Engineer: A glycine ends the flexible tail of our target, the molybdopterin synthase sulfur carrier subunit from the PVC group. The binder is an antibody Fv, numbered sequentially along each chain.

Target: MIKVLFFAQLKDAFGVGERTMEAREGTTVSEFIQSLFEETAVARLKGLPMLYSINEDFVDENQALRDKDTLALLPPVAGG

Starting Fv: VH: EVQLVESGGGLVQPGGSLRLSCAASGFTVSDYFIHWVRQAPGKGLEWVASIYTGFDLIYYADSVKGRFTISADTSKNTAYLQMNSLRAEDTAVYYCARSDDNGNYAYWGQGTLVTVSS VL: DIQMTQSPSSLSASVGDRVTITCRASQSGLIAVAWYQQKPGKAPKLLIYSNKFLQSGVPSRFSGSRSGTDFTLTISSLQPEDFATYYCQQLTSNPPTFGQGTKVEIK

Predicted complex (target, then binder):
Amino acid sequence: MIKVLFFAQLKDAFGVGERTMEAREGTTVSEFIQSLFEETAVARLKGLPMLYSINEDFVDENQALRDKDTLALLPPVAGG
Amino acid sequence: EVQLVESGGGLVQPGGSLRLSCAASGFTVSDYFIHWVRQAPGKGLEWVASIYTGFDLIYYADSVKGRFTISADTSKNTAYLQMNSLRAEDTAVYYCARSDDNGNYAYWGQGTLVTVSS
Amino acid sequence: DIQMTQSPSSLSASVGDRVTITCRASQSGLIAVAWYQQKPGKAPKLLIYSNKFLQSGVPSRFSGSRSGTDFTLTISSLQPEDFATYYCQQLTSNPPTFGQGTKVEIK
């Protein structure tokens, strides 16, 4: 289980700033994001540029997720 | 090869108007954030406005809100900055820039000078 | 708004010196900082993104780090082509604010 923090357009689309979600141990950020954007609420935002942090450290999309990680999803342009 | 070329700078009186162009090549202008960033002579960088037409996103700095309009024309692969009600403090070199996939301003044009003489 | 306070405003250094430039954010939080180099008459060039990652094509003598609200650009051994003005920018909060710049001059 991981905590996902949503900022900007993602927060607006989901209607919440965070959600606890399942992720298999070793799933990469890119794999998780691909699955997330299949949800109808955010499908229109697929392709939006993103920054990722795990436990307040910015990471690239190949970083593996672990149980109890906090993943933050930040659109990189302010106000975005 | 990604390139951005600004044009349309010049000398204008206070209260006047000017339209800047940012001609893009090597990518489709609607697929990325395009930014305008200005630099007054001898001063630092100041963000002005951003557009991402693919997601209908437009943002302005408070200092230009209501006076400047950012737009893009995908058929011409060009972004624009319409500047109205110009003031002396708008005098600057205006750069356009494109975000990379992480939102960093990775690509910049050469800049175009706008001089607003009182 | 998040203000980025850059220090020092200018510095003089010799080739081979270790140079450190700092930006301080006015607020805590999840802040991603990019660093740019600008030479006179030229557009800025991206050096470091997301606090610590080196942009492709940038020499490894450049590095970035974060400690709390302090973001640091380090040049481990200054080269003649590194005399320029350096800017930080935060990219995670609207408006995306730049530091005021640090001019690195030959001593």

Analyst: Every structure here is computed, and each binding verdict is a prediction from a modelled interface, not a measurement.

Engineer: Heavy-chain Asn102 in CDR-H3 hydrogen-bonds to the target's Met50 backbone and rests on its Leu51. Does the Fv bind better with N102L?

Analyst: No, predicted binding is about the same, so the starting design remains our reference, the best so far. Leucine loses the hydrogen bond and only grazes target Met50, Leu51 and Pro76. Its hydrophobic surface may offset the loss.

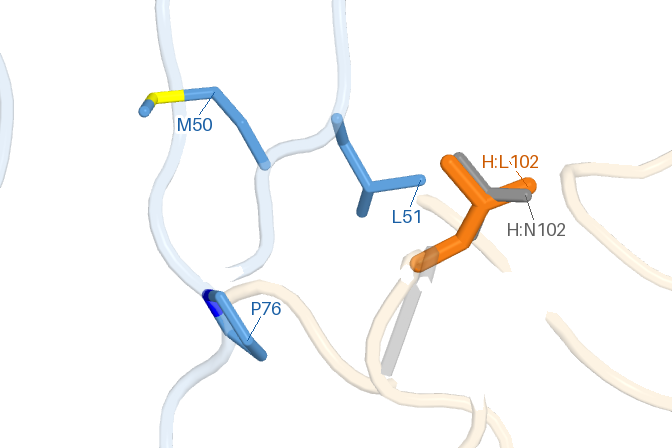
Heavy-chain N102L beside target Met50, Leu51 and Pro76, with the old side chain gray, the new one orange and target residues blue. Only one of the repeated predictions is pictured each time, with dashes for its possible hydrogen bonds; the text follows the consensus of the predictions, so the two can differ.

Engineer: Light-chain Ala32 sits against target Phe58, and light-chain Leu91 brushes the target's Pro76 and Val77. What is the verdict on A32V+L91I?

Analyst: Far looser in the prediction, with no reliable pose to examine. Both new side chains branch close to the backbone and might crowd the interface, but neither can be singled out.

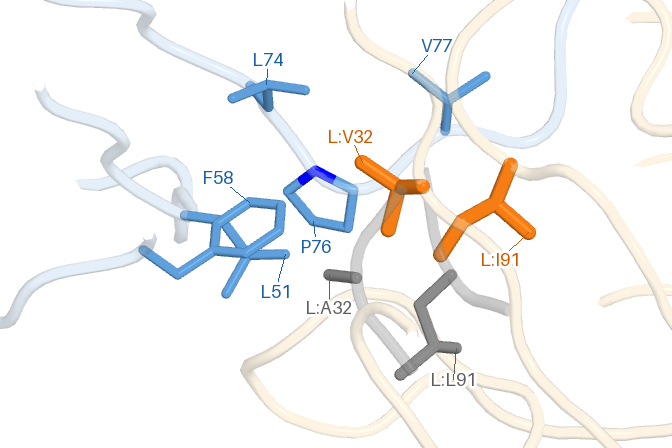
Light-chain A32V+L91I near target Phe58, Pro76 and Val77.

Engineer: Heavy-chain Ser50 in CDR-H2 makes no lasting target contact. Would S50A mature affinity?

Analyst: Yes, predicted affinity rises, and this becomes the reference. Alanine makes no lasting contact either, so the contacts don't explain the gain.

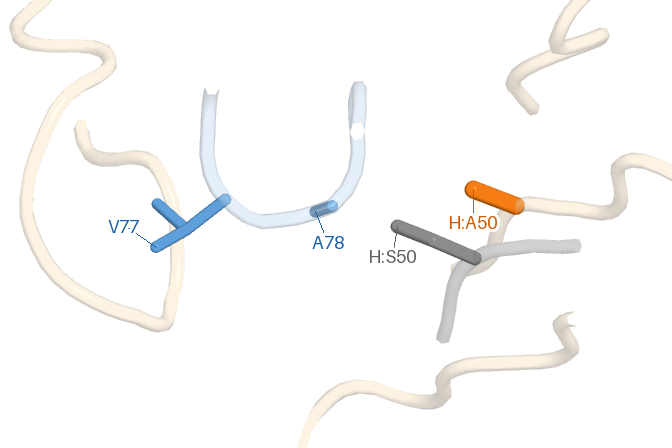
Heavy-chain S50A with target Val77 and Ala78.

Engineer: In this reference, light-chain Leu91 in CDR-L3 forms a backbone-to-backbone hydrogen bond with target Val77. Does L91M improve binding?

Analyst: No, it is modelled as about the same and isn't kept. The bond persists, and heavy-chain Trp47 now meets target Gly79. Flexible, nonpolar methionine plausibly fills leucine's space without disturbing the backbone.

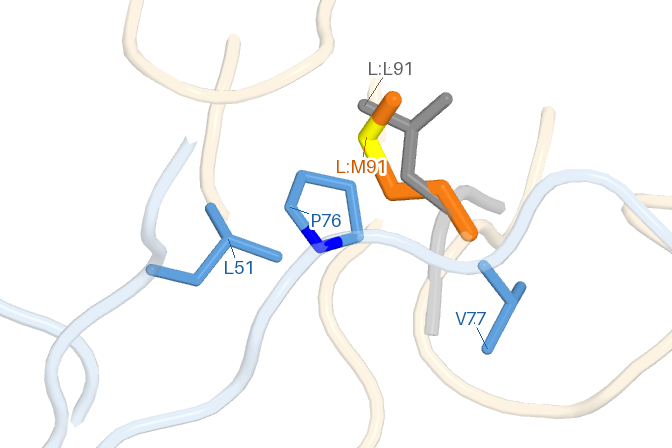
Light-chain L91M beside target Leu51, Pro76 and Val77.

Engineer: Heavy-chain Phe55 in CDR-H2 lies against target Leu45, Gly47 and Leu48. Is F55L tighter, looser or the same?

Analyst: Tighter, by prediction, and we carry it forward. Leucine keeps both target leucines and gives up Gly47. A smaller aliphatic side chain may nestle against this hydrophobic patch more easily than a rigid ring.

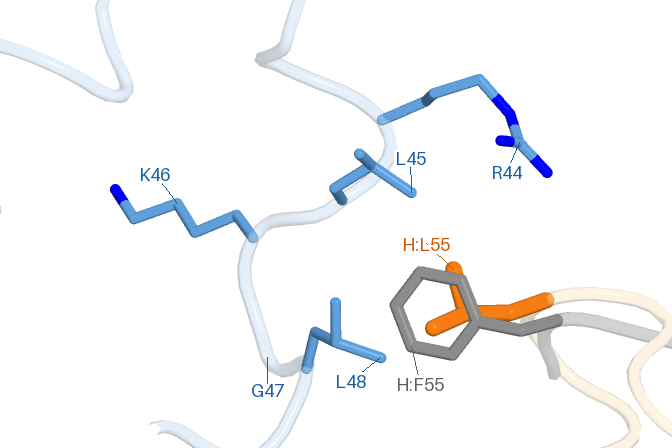
Heavy-chain F55L with target Leu45, Gly47 and Leu48.

Engineer: Nearby, heavy-chain Tyr52 now covers target Gly47 and hydrogen-bonds to its backbone. Would Y52K count as affinity-maturing?

Analyst: No, it erodes predicted affinity. Lysine loses the bond and hardly reaches target Gly47 and Leu48. Glycine leaves its backbone exposed, and a flat ring probably covers that surface better than a flexible chain.

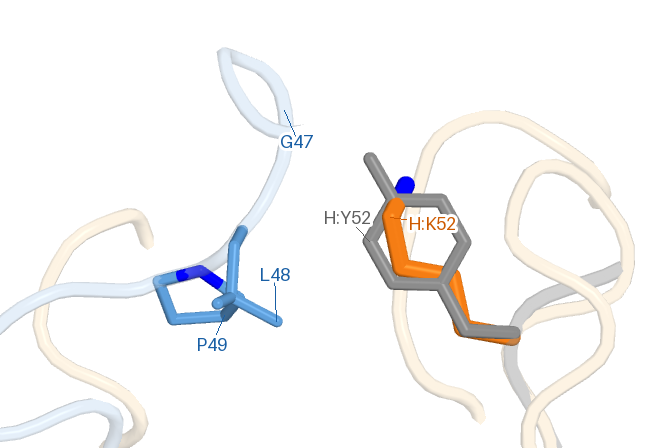
Heavy-chain Y52K near target Gly47, Leu48 and Pro49.

Engineer: Heavy-chain Leu57 skims target Gln9 and Leu48, while heavy-chain Gly103 skims the target's Pro49 and Pro76. Is binding better with L57D+G103E?

Analyst: No, it is predicted to be far worse. The aspartate hydrogen-bonds to target Gln9. The glutamate presses against target Pro49, Met50, Leu51, Pro75 and Pro76, bonding to the Leu51 backbone, while heavy-chain Tyr52 loses its hydrogen bond. Burying a charge among nonpolar residues could cost more than the new contacts return, though either mutation may contribute.

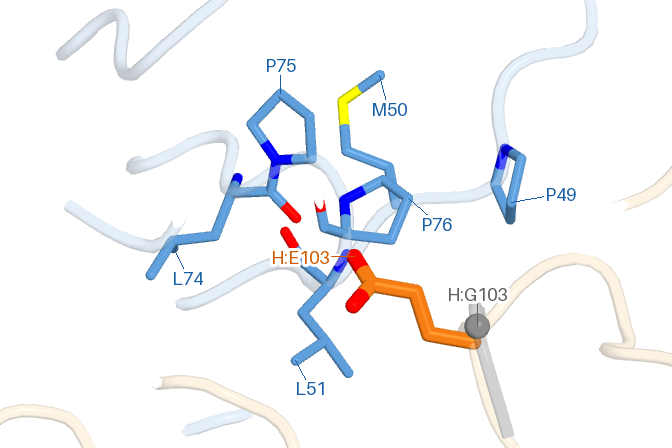
Heavy-chain G103E among target Pro49, Met50, Leu51, Pro75 and Pro76.

Engineer: Light-chain Asn51 only just reaches target Phe58. What is your verdict on light-chain N51G together with heavy-chain L57F, which replaces that lightly touching leucine?

Analyst: Much looser, as computed. The new ring packs against target Gln9, Leu45 and Leu48, and the glycine has no steady contact. The light chain gains some contacts but loses others with target Phe7, Leu51 and Asp60. Added bulk or a more flexible CDR-L2 might be shifting the fit.

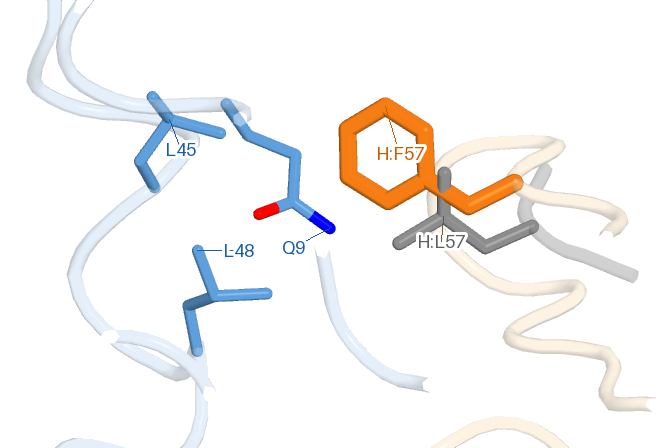
Heavy-chain L57F against target Gln9, Leu45 and Leu48.

Engineer: Heavy-chain Tyr52 holds target Gly47, and heavy-chain Ser99 grazes target Pro49. Does Y52R+S99D mature affinity?

Analyst: No, expected affinity falls. Arginine keeps the hydrogen bond to Gly47 but not the packing, and aspartate still only grazes Pro49. That fits the idea that the ring matters, although the added acid could also be responsible.

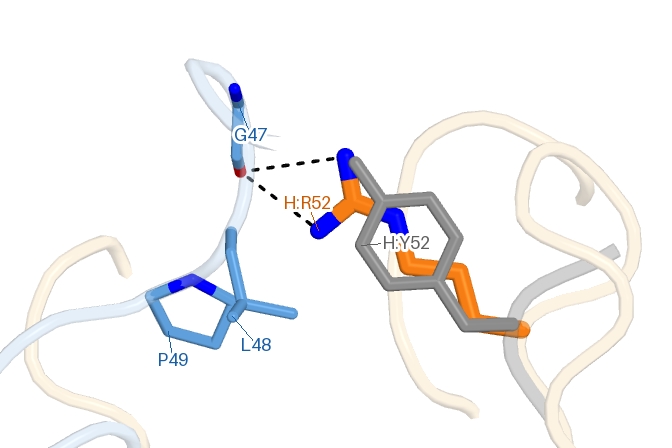
Heavy-chain Y52R with target Gly47, Leu48 and Pro49.

Engineer: Heavy-chain Gly103 in CDR-H3 lightly touches the target's Pro49 and Pro76. Does G103A alone bind better?

Analyst: No, worse in the model, even though the alanine and heavy-chain Phe33 both now pack against Pro76. Together with the glutamate trial, this suggests that the position has little room or needs a backbone shape that favors glycine.

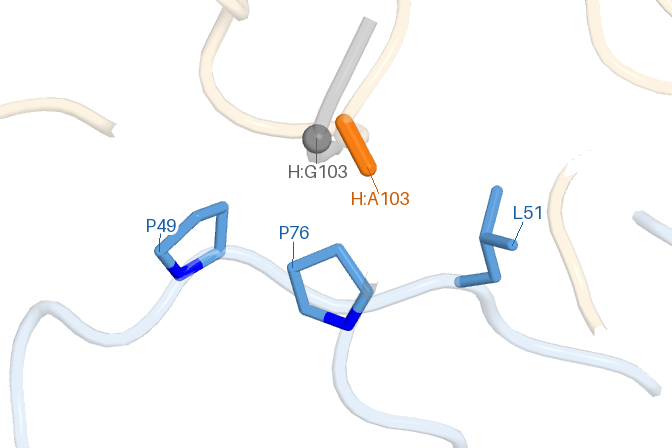
Heavy-chain G103A near target Pro49, Leu51 and Pro76.

Engineer: Heavy-chain Tyr59 hydrogen-bonds to target Gln9 and leans on the tail at Ala78 and Gly79. Heavy-chain Asp101 pairs its backbone with that of target Met50. Is Y59V+D101S tighter, looser or the same?

Analyst: Predicted tighter, making it the new reference. Valine touches only target Ala78, while serine preserves the backbone bond. Less bulk beside the tail might help, as might removing a charge beside a nonpolar loop. This trial can't separate them.

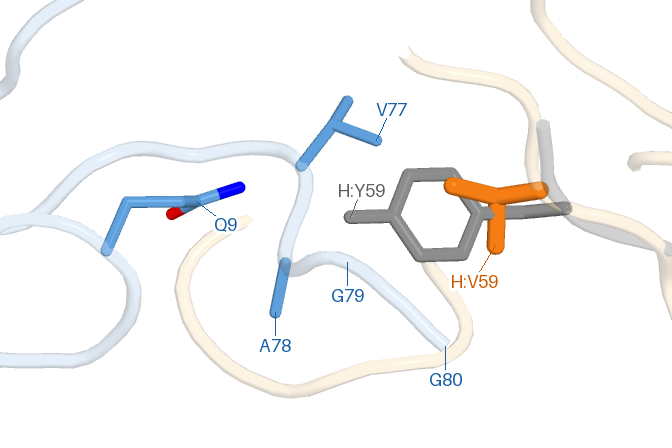
Heavy-chain Y59V with target Gln9, Ala78 and Gly79.

Engineer: Heavy-chain Phe33 in CDR-H1 rests on target Pro49, and light-chain Asn51 brushes target Phe58. Would heavy-chain F33V with light-chain N51W be affinity-maturing?

Analyst: No, predicted affinity drops sharply. Valine touches target Pro49 and Val77, and tryptophan packs against target Phe58. However, light-chain Leu30, Phe53 and Thr92 lose target Phe7, Asp60 and Phe58, respectively. Losing a ring against proline or wedging in a large one elsewhere could each unsettle the interface.

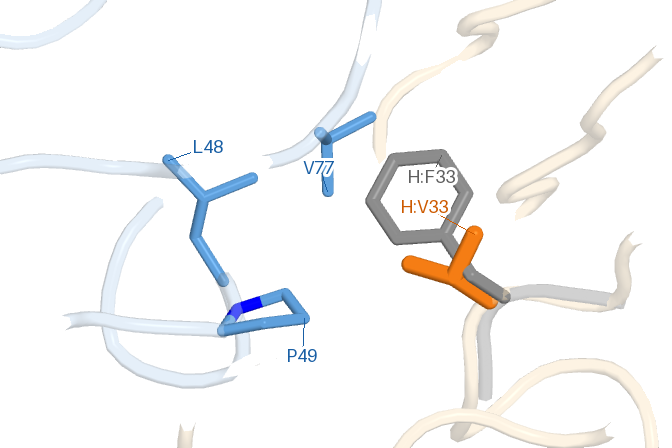
Heavy-chain F33V beside target Leu48, Pro49 and Val77.

Engineer: Light-chain Leu91 now packs against target Leu51 and Pro76, with heavy-chain Phe33 still on target Pro49. Is binding better with heavy-chain F33Y and light-chain L91H?

Analyst: No, it is predicted worse. Tyrosine keeps Pro49 and adds target Ala78. Histidine keeps Leu51 and forms a backbone bond with target Val77, but loses Pro76, while light-chain Thr92 loses target Leu74. A polar ring may suit this nonpolar spot poorly, though the pair alone can't establish that.

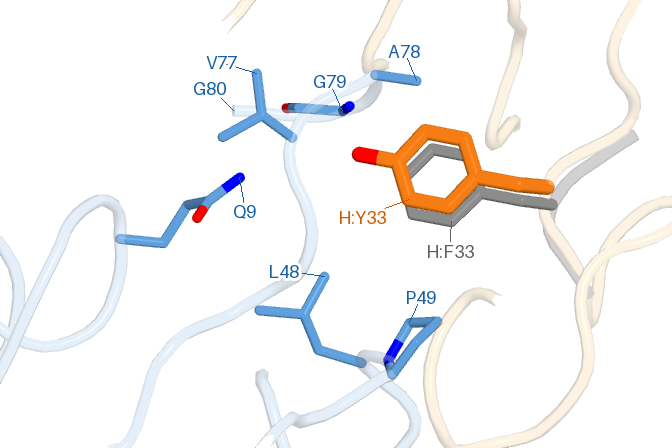
Heavy-chain F33Y near target Pro49, Val77 and Ala78.

Engineer: Heavy-chain Tyr52 bonds to target Gly47, and heavy-chain Val59 touches target Ala78. What is the verdict on Y52I+V59I?

Analyst: Looser, the prediction says. Isoleucine at 52 cannot make the side-chain hydrogen bond and scarcely contacts Gly47, while the one at 59 packs against target Val77 instead of Ala78. Losing the tyrosine is a plausible cause, given the lysine trial, but it isn't isolated here.

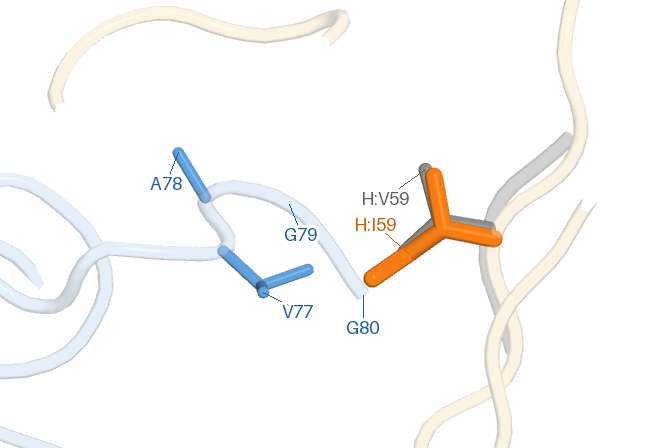
Heavy-chain V59I by target Val77, Ala78 and Gly79.

Engineer: Heavy-chain Leu57 skims target Gln9 and Leu48, and light-chain Leu91 sits on target Leu51 and Pro76. Would heavy-chain L57M with light-chain L91F mature affinity?

Analyst: No, computed affinity erodes badly. Methionine packs against Gln9 and phenylalanine keeps both of leucine's partners. Yet heavy-chain Tyr52 shifts its packing from target Gly47 to Leu48, and light-chain Leu30 and Thr92 lose target Phe7 and Phe58. The larger ring may push its neighbors away, although every trial changing position 57 has also fared very poorly.

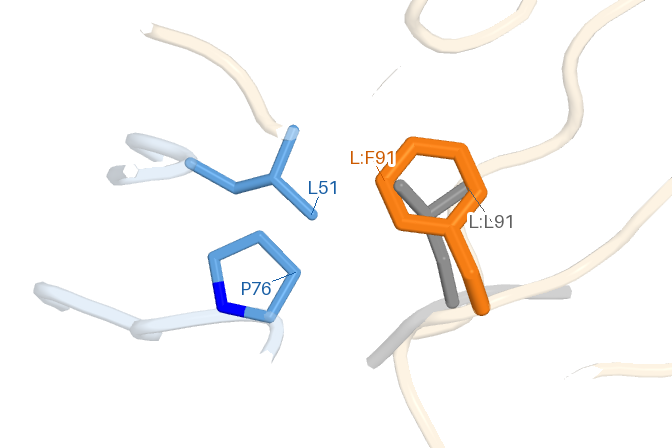
Light-chain L91F against target Leu51 and Pro76.

Engineer: Light-chain Phe53 in CDR-L2 lies on target Val59 and Asp60. Does F53Q bind better?

Analyst: No, worse by prediction. Glutamine makes only glancing contact with target Phe58 and Asp60. Light-chain Asn94 gains a hydrogen bond to the target's Ala78 backbone, but that apparently doesn't replace the ring's broad packing.

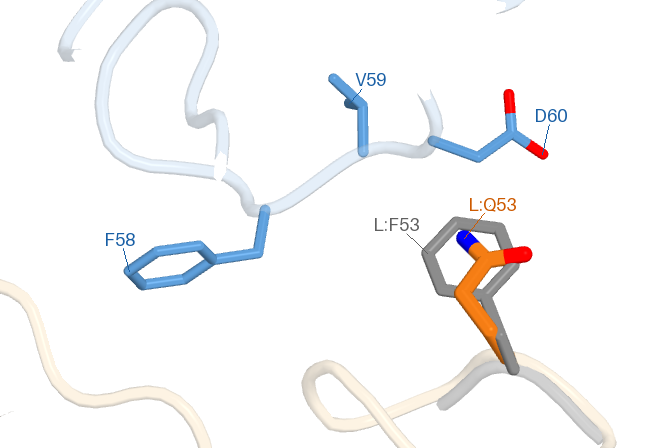
Light-chain F53Q near target Phe58, Val59 and Asp60.

Engineer: Heavy-chain Phe33 packs against target Pro49. What is the verdict on F33Y by itself?

Analyst: Predicted binding is about the same, so the reference stands. Tyrosine keeps Pro49, touches target Val77 and hydrogen-bonds to its backbone, perhaps just repaying the cost of taking a hydroxyl out of water. This points to light-chain L91H as the likely liability in the earlier pair.

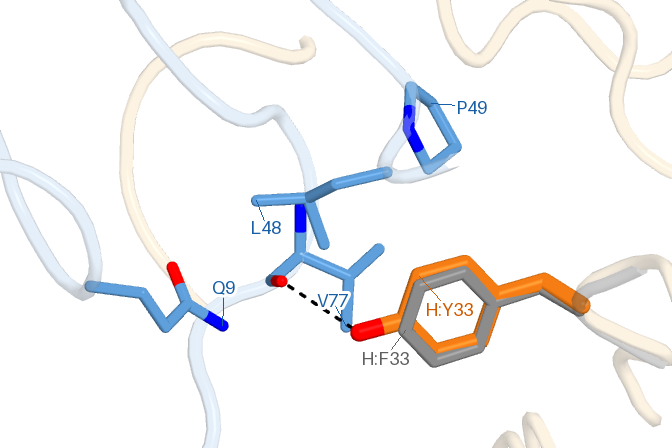
Heavy-chain F33Y with target Pro49 and Val77.

Engineer: Which design is best overall?

Analyst: The one carrying heavy-chain S50A+F55L+Y59V+D101S, with the light chain unchanged. It is predicted to bind far better than the start, and its interface is modelled with confidence.

Final Fv: VH: EVQLVESGGGLVQPGGSLRLSCAASGFTVSDYFIHWVRQAPGKGLEWVAAIYTGLDLIVYADSVKGRFTISADTSKNTAYLQMNSLRAEDTAVYYCARSDSNGNYAYWGQGTLVTVSS VL: DIQMTQSPSSLSASVGDRVTITCRASQSGLIAVAWYQQKPGKAPKLLIYSNKFLQSGVPSRFSGSRSGTDFTLTISSLQPEDFATYYCQQLTSNPPTFGQGTKVEIK

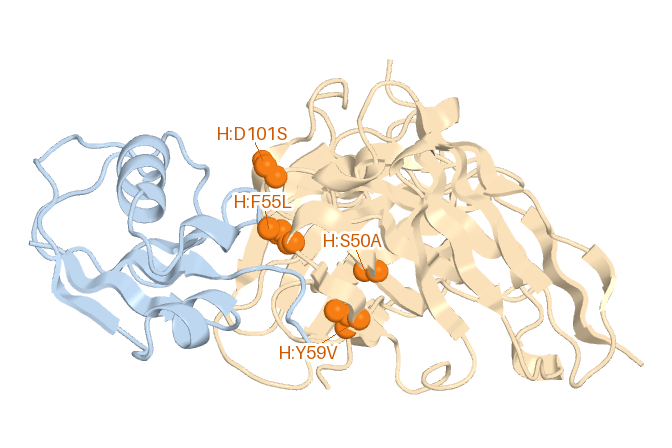
The final complex, with the target pale blue, the binder pale orange and side chains that differ from the start as orange spheres.

Engineer: So what does this target want from a binder?

Analyst: The predictions favor a snug, largely nonpolar surface with hydrogen bonds to the target's backbone. Along the target's loop from Gly47 to Met50, that means heavy-chain Tyr52 on Gly47, Leu55 on Leu48 and an aromatic ring at 33 on Pro49. Heavy-chain Ser101 and Asn102 bond to the Met50 backbone, though leucine also serves at 102. The best design keeps heavy-chain side chains small at 50 and 59, and glycine at 103.

Light-chain Leu30, Ala32 and Thr92 cover the patch around target Phe58 and Leu74. Light-chain 53 favors its phenylalanine against target Val59 and Asp60, and light-chain 91 favors leucine or methionine beside target Leu51 and Pro76.

The predictions argue against replacing heavy-chain Tyr52 or light-chain Phe53, or adding a side chain at heavy-chain 103. With evidence only from pairs, they also discourage rings at light-chain 91 and changes at heavy-chain 57 or light-chain 51. Extra contacts are a poor guide here: every mutation carried forward makes its side chain smaller.